Interviewer: What chemical problem does this site pose?

Designer: The target, a cyclophilin-like domain-containing protein from Alphaproteobacteria, presents aromatic rings and loop prolines interspersed with charged side chains. A binder has to cover the nonpolar surfaces without leaving polar groups buried and unpaired. The structures and binding effects here are model predictions, and experiments might disagree.

Interviewer: The target sequence is: MIEIVAGDRRWKARIDSTPAGRDFLAQLPLELTLKDFGGNEKIADLPRPLTRKDEPVAATPRAGDVAFYAPWGNLAIFYRDGHHSPGLIPLGRIEGSAAPFEERGPVKVSIQPVATAPSK

The starting minibinder, 67 residues long, is: GKPIDYDKIFAFMRAAAEKAKAKGKLSDEEKKALIEDFKEEVDKNFSDEEKKVAKSMEYRLIALVLQ

How do they meet?

Designer: Through the binder's first and third helices. On the first, Tyr6 lies against target Val57, Asp7 pairs with target Arg52, Phe10 and Arg14 meet target Pro71, and Ala17 touches target Trp72. On the third, Val53 and Met57 cover target Pro86, Tyr59 meets target His83, and Arg60, Ala63 and Leu64 face the region around target Phe37 and Trp72.

Interviewer: What happens with A17G and A63I, one on each of those helices?

Designer: The pair is computed to be favorable and is carried forward. Ile63 keeps alanine's contact with target Phe37 and extends to Gly38. Gly17 only grazes target Trp72, while binder Met13 gains packing against target Pro71 and Trp72 and a backbone hydrogen bond to the latter. Either substitution could underlie the improvement.

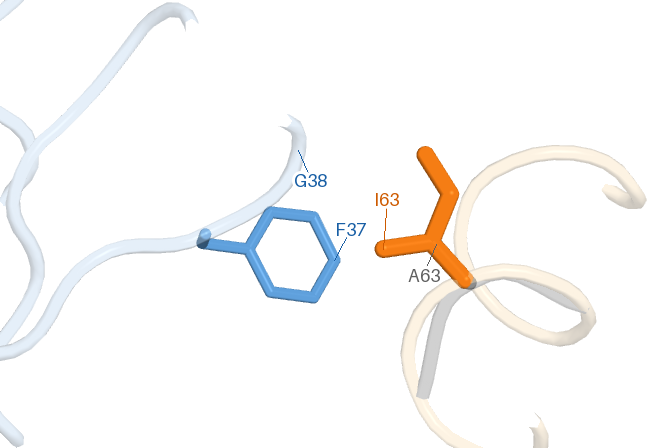
A63I beside target Phe37 and Gly38, with the old side chain gray, the new one orange and target residues blue. Throughout, dashed lines are the polar contacts of just the one model drawn; the text follows the consensus of the predictions, so the two can differ.

Interviewer: And R14P with R60Y?

Designer: That is computed to be strongly unfavorable, with no reliable bound arrangement. In the best design so far, Arg14 hydrogen-bonds to the backbone of target Ala70 and Pro71, while Arg60 lies against target Phe37, Tyr69 and Trp72 and forms a salt bridge with Glu41. Proline may disrupt the first helix, and tyrosine cannot supply the positive charge.

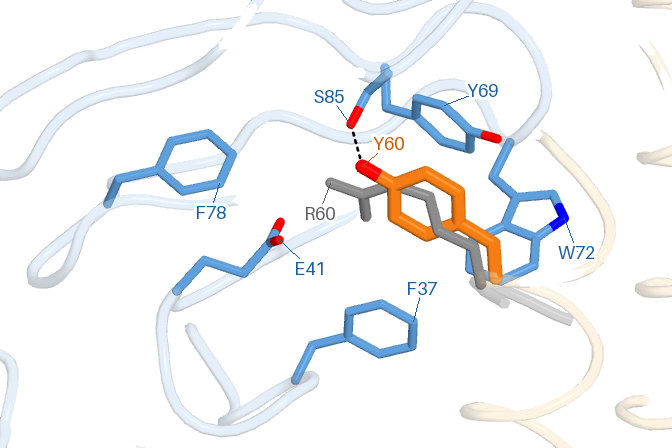
R60Y with target Phe37, Glu41, Tyr69 and Trp72.

Interviewer: What about pairing R60Y with F10Y?

Designer: This too is computed to be strongly unfavorable. Phe10 sits among target Arg52, Pro71, Pro86 and Gly87; tyrosine adds hydrogen bonds to the target backbone at Val57 and Gly87 but leaves Pro86. Tyr60 loses the salt bridge and bonds to target Ser85, which binder Tyr59 ceases to do. The new hydrogen bonds apparently fail to repay the losses.

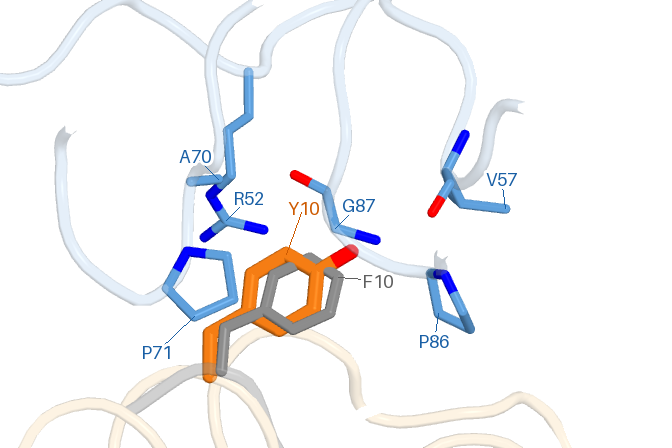
F10Y among target Arg52, Val57, Pro71, Pro86 and Gly87.

Interviewer: How do the loop substitutions K2P and F46L fare?

Designer: They are computed to be favorable, and both stay. Neither position has a lasting contact with the target before or after, so the contacts do not explain the gain. An effect on the binder's own shape is possible.

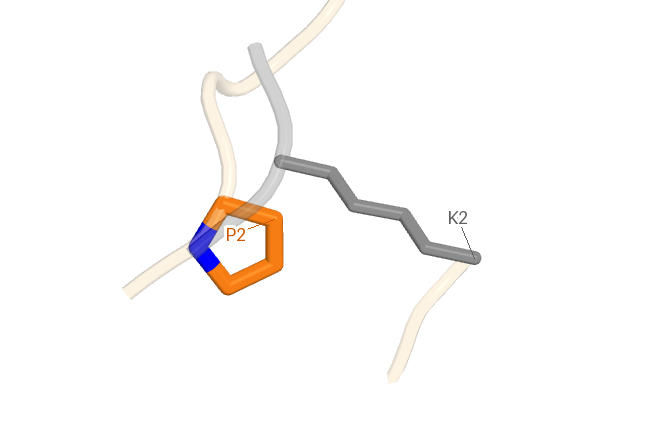
K2P, with no target residue near enough to be drawn.

Interviewer: What do Y6Q and L64F do?

Designer: Their combined effect is computed to be strongly unfavorable. Tyr6 rested against target Val57, whereas Gln6 only brushes it and neighboring Pro56. On the third helix, Phe64 meets target Phe37 and Trp72, as leucine did. Lost packing at position 6 or excess bulk at 64 could be responsible.

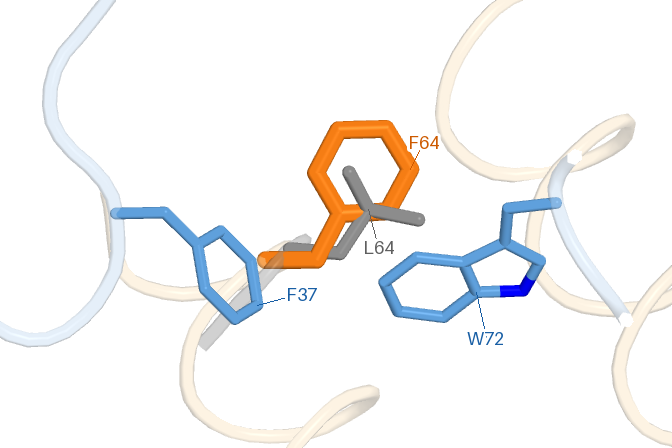
L64F beside target Phe37 and Trp72.

Interviewer: And F12I, S56L and L66N together?

Designer: This variant is computed to be favorable and becomes the best design so far. On the third helix, Ser56 hardly reached target Pro86, but leucine settles against its nonpolar ring. That is a plausible source of the gain, although helical positions 12 and 66, which hold no steady target contact, may contribute indirectly.

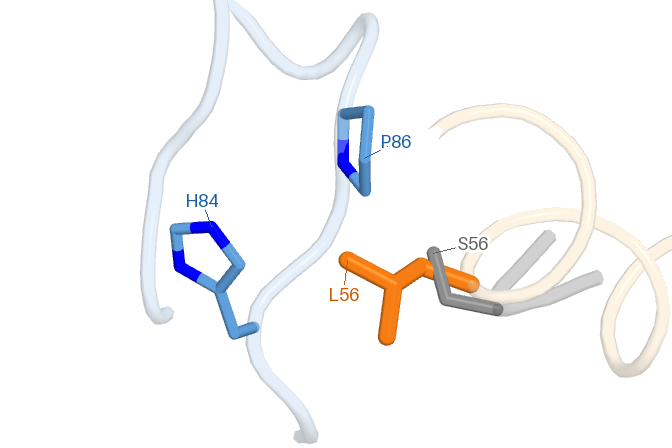
S56L near target His84 and Pro86.

Interviewer: From there, what about Y6R, L56K and L64F?

Designer: The combination is computed to be strongly unfavorable. The partners are unchanged: Arg6 meets target Val57, Lys56 target Pro86, and Phe64 target Phe37 and Trp72. Contacts alone therefore give no explanation. Placing charges against nonpolar surfaces may be costly, or the rigid phenylalanine may fit less well than leucine.

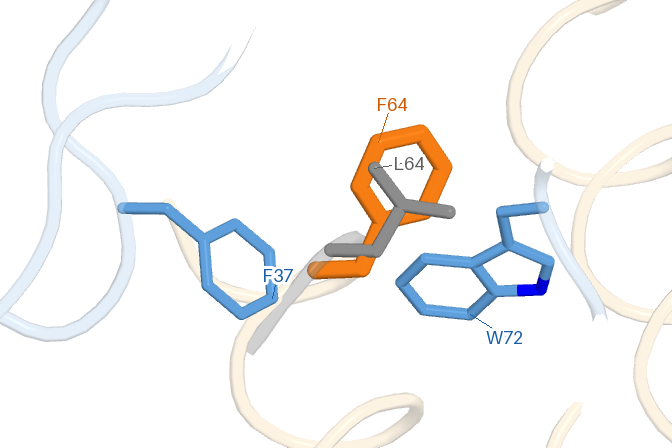
L64F with target Phe37 and Trp72.

Interviewer: What if two methionines change, with M13F and M57L?

Designer: That exchange is computed to be strongly unfavorable. Phe13 retains target Pro71 and Trp72 and adds Tyr69, but the backbone hydrogen bond to Trp72 disappears. Leu57 still touches target Pro86. Flexible, unbranched methionine may follow these surfaces better, though the two effects cannot be separated.

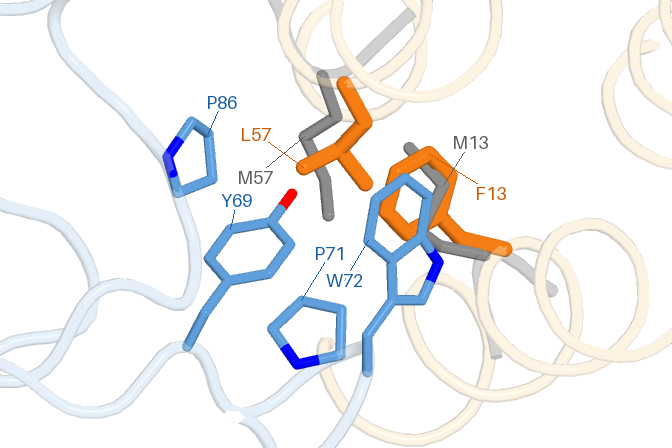
M13F and M57L with target Tyr69, Pro71, Trp72 and Pro86.

Interviewer: How about G17Y and R60W?

Designer: These are computed to be strongly unfavorable. Tyr17 covers target Trp72, which glycine scarcely reached, and hydrogen-bonds to target Asp45. Trp60 keeps arginine's aromatic neighbors and adds target Ser85 and Leu88, but lies against target Glu41 without a salt bridge. Covering that carboxylate with a neutral ring may cost more than the extra packing returns.

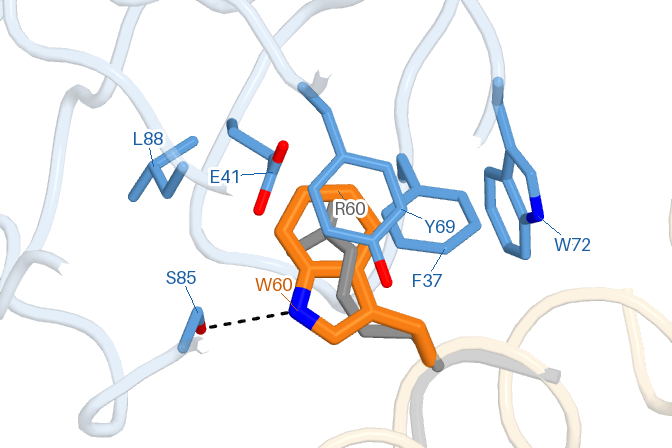
R60W among target Phe37, Glu41, Tyr69, Trp72, Ser85 and Leu88.

Interviewer: What comes of K21I, R60I and I63T?

Designer: The result is computed to be strongly unfavorable, and the binder cannot be placed with confidence. Previously, Lys21 on the first helix paired with target Asp45, Arg60 paired with target Glu41, and Ile63 covered target Phe37 and Gly38. Removing both charges while making position 63 smaller and more polar probably undermines several supports at once.

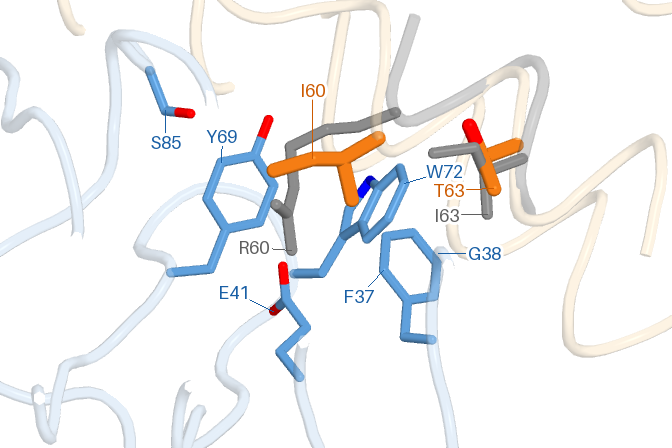
R60I and I63T overlaid on the earlier design's pose, near target Phe37, Gly38, Glu41 and Trp72.

Interviewer: And F10N, L56S and L61V?

Designer: Together they are computed to be strongly unfavorable. Of phenylalanine's partners, Asn10 keeps only target Pro71, and Ser56 nearly loses target Pro86. Val61, like leucine, only skims target Trp72. Binder Arg14 and Tyr59 also lose their hydrogen bonds to the target, suggesting that reduced packing loosens the wider interface.

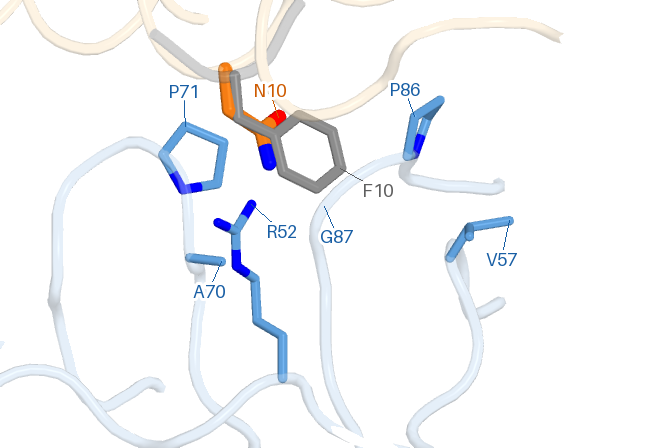
F10N among target Arg52, Pro71, Pro86 and Gly87.

Interviewer: What is the effect of M13V with L61S?

Designer: It is computed to be unfavorable. The shorter Val13 still reaches target Pro71 but gives up both the packing and the backbone hydrogen bond with target Trp72. Position 61 remains marginal to the interface. The lost tryptophan contacts are a likely cause, though serine could also weaken the third helix.

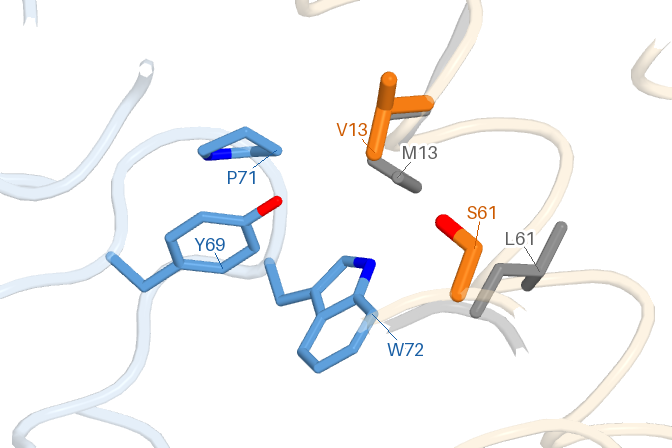
M13V and L61S near target Tyr69, Pro71 and Trp72.

Interviewer: Where do F10H, R14N and R60V lead?

Designer: To a variant computed to be strongly unfavorable, without a dependable pose from which to read new contacts. Histidine is more polar than Phe10, asparagine has less reach than Arg14 toward the target's Pro71 backbone, and valine cannot pair with target Glu41. Any of these could matter.

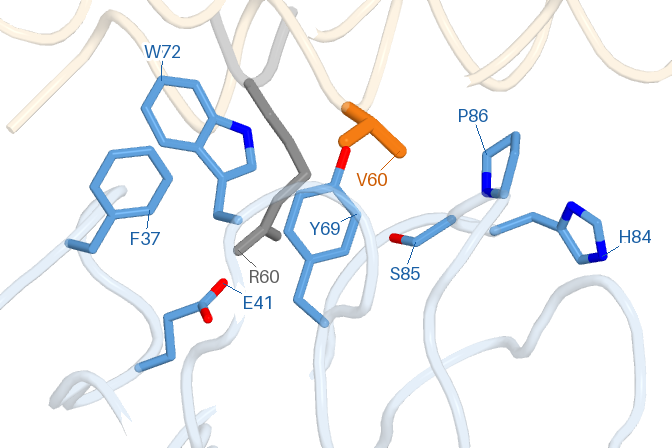
R60V with target Phe37, Glu41, Tyr69 and Trp72.

Interviewer: What about V53K and L56I on the third helix?

Designer: That pair is computed to be unfavorable. Val53 and Leu56 both leaned on target Pro86; Ile56 still does, but Lys53 makes only glancing contact. The proline probably loses some nonpolar cover, and isoleucine's branching near the backbone may suit the helix less well.

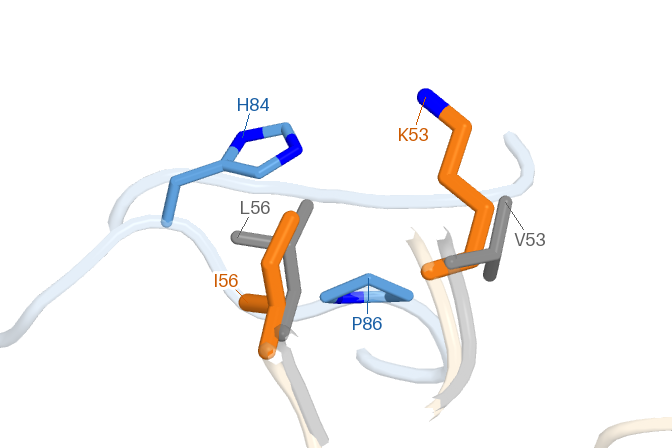
L56I and V53K beside target His84 and Pro86.

Interviewer: And R14L with Q67F, at the binder's C-terminus?

Designer: This change is also computed to be unfavorable. Phe67 keeps glutamine's contact with target Phe37 and adds Asp36. Leu14, however, just brushes target Pro71 and Trp72, and its side chain cannot donate arginine's hydrogen bond to the Pro71 backbone. That loss may outweigh the added contact at the chain's end.

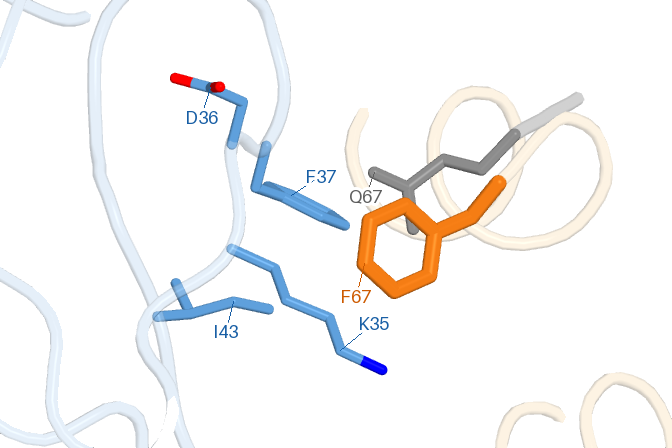
Q67F near target Lys35, Asp36, Phe37 and Ile43.

Interviewer: How does M57I do alongside R60Y?

Designer: The two are computed to be strongly unfavorable. Ile57 preserves the contact with target Pro86. Tyr60 keeps the aromatic neighbors but again loses the salt bridge to target Glu41 and takes over from binder Tyr59 in bonding to target Ser85. The recurrence points toward position 60, without isolating it.

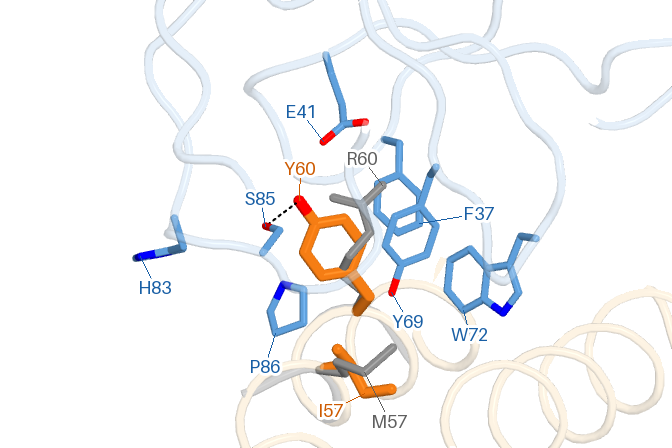
R60Y and M57I with target Phe37, Glu41, Trp72, Ser85 and Pro86.

Interviewer: What happens with D7Y and R60I?

Designer: Computed to be strongly unfavorable, this variant has no trustworthy placement on the target. Asp7 had paired with target Arg52, and Arg60 with target Glu41. Neither replacement is charged, so each helix gives up a salt bridge that may help orient it.

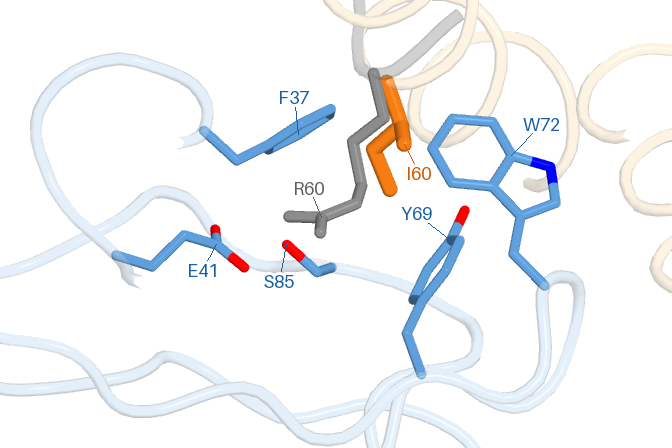
R60I overlaid on the earlier design's pose, with target Phe37, Glu41, Tyr69 and Trp72.

Interviewer: And Y6A, D7E and L61I?

Designer: The set is computed to be strongly unfavorable. Glu7 maintains the salt bridge to target Arg52, and Ile61 stays at the fringe of target Trp72. Ala6 touches target Pro56 instead of Val57, binder Phe10 trades target Pro86 for Ala70, and binder Arg14 stops packing against target Pro71. Removing the ring or lengthening the acid may shift the first helix.

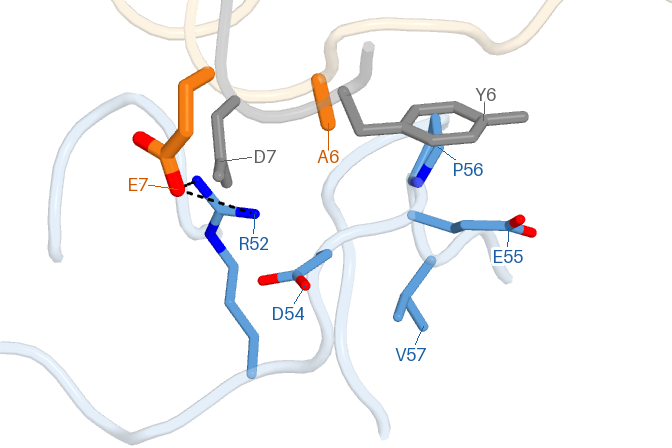
Y6A and D7E near target Arg52, Pro56 and Val57.

Interviewer: Which design comes out best overall?

Designer: The one carrying K2P, F12I, A17G, F46L, S56L, A63I and L66N. It is computed to be far more favorable than the start, and its interface is predicted with confidence.

Its sequence is: GPPIDYDKIFAIMRAAGEKAKAKGKLSDEEKKALIEDFKEEVDKNLSDEEKKVAKLMEYRLIILVNQ

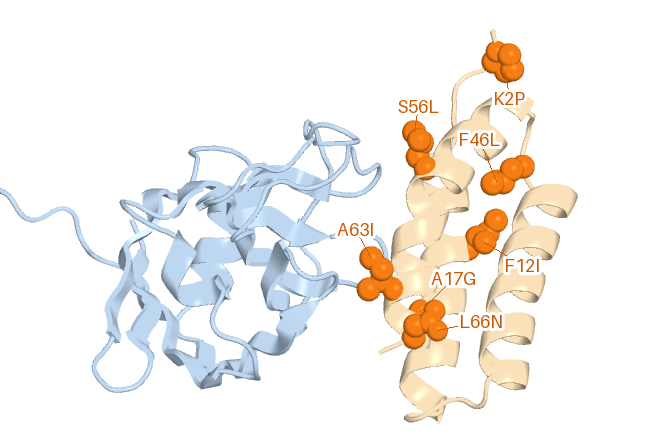
The whole final complex, with the target pale blue, the binder pale orange and side chains that differ from the start as orange spheres.

Interviewer: So what does this target want from a binder?

Designer: Substitutions always came in groups, so individual preferences are inferences. The predictions most consistently favor arginine at binder position 60, able both to lie against the target's aromatic rings and to pair with its Glu41. Every variant with an aromatic or branched residue there is computed to be strongly unfavorable. The favored design also pairs Asp7 with target Arg52 and Lys21 with target Asp45, and has hydrogen bonds from Arg14 to target Pro71 and from Tyr59 to target Ser85.

For packing, the predictions favor aromatic Tyr6 and Phe10 on the first helix, with flexible Met13 and small Gly17 by target Trp72. On the third helix they favor nonpolar Val53, Leu56 and Met57 around target Pro86, and aliphatic Ile63 and Leu64 over target Phe37. They argue against shrinking these packing side chains or giving them charge, against phenylalanine at 13 or 64, and against trading a salt bridge for a bigger ring merely because it touches more of the target.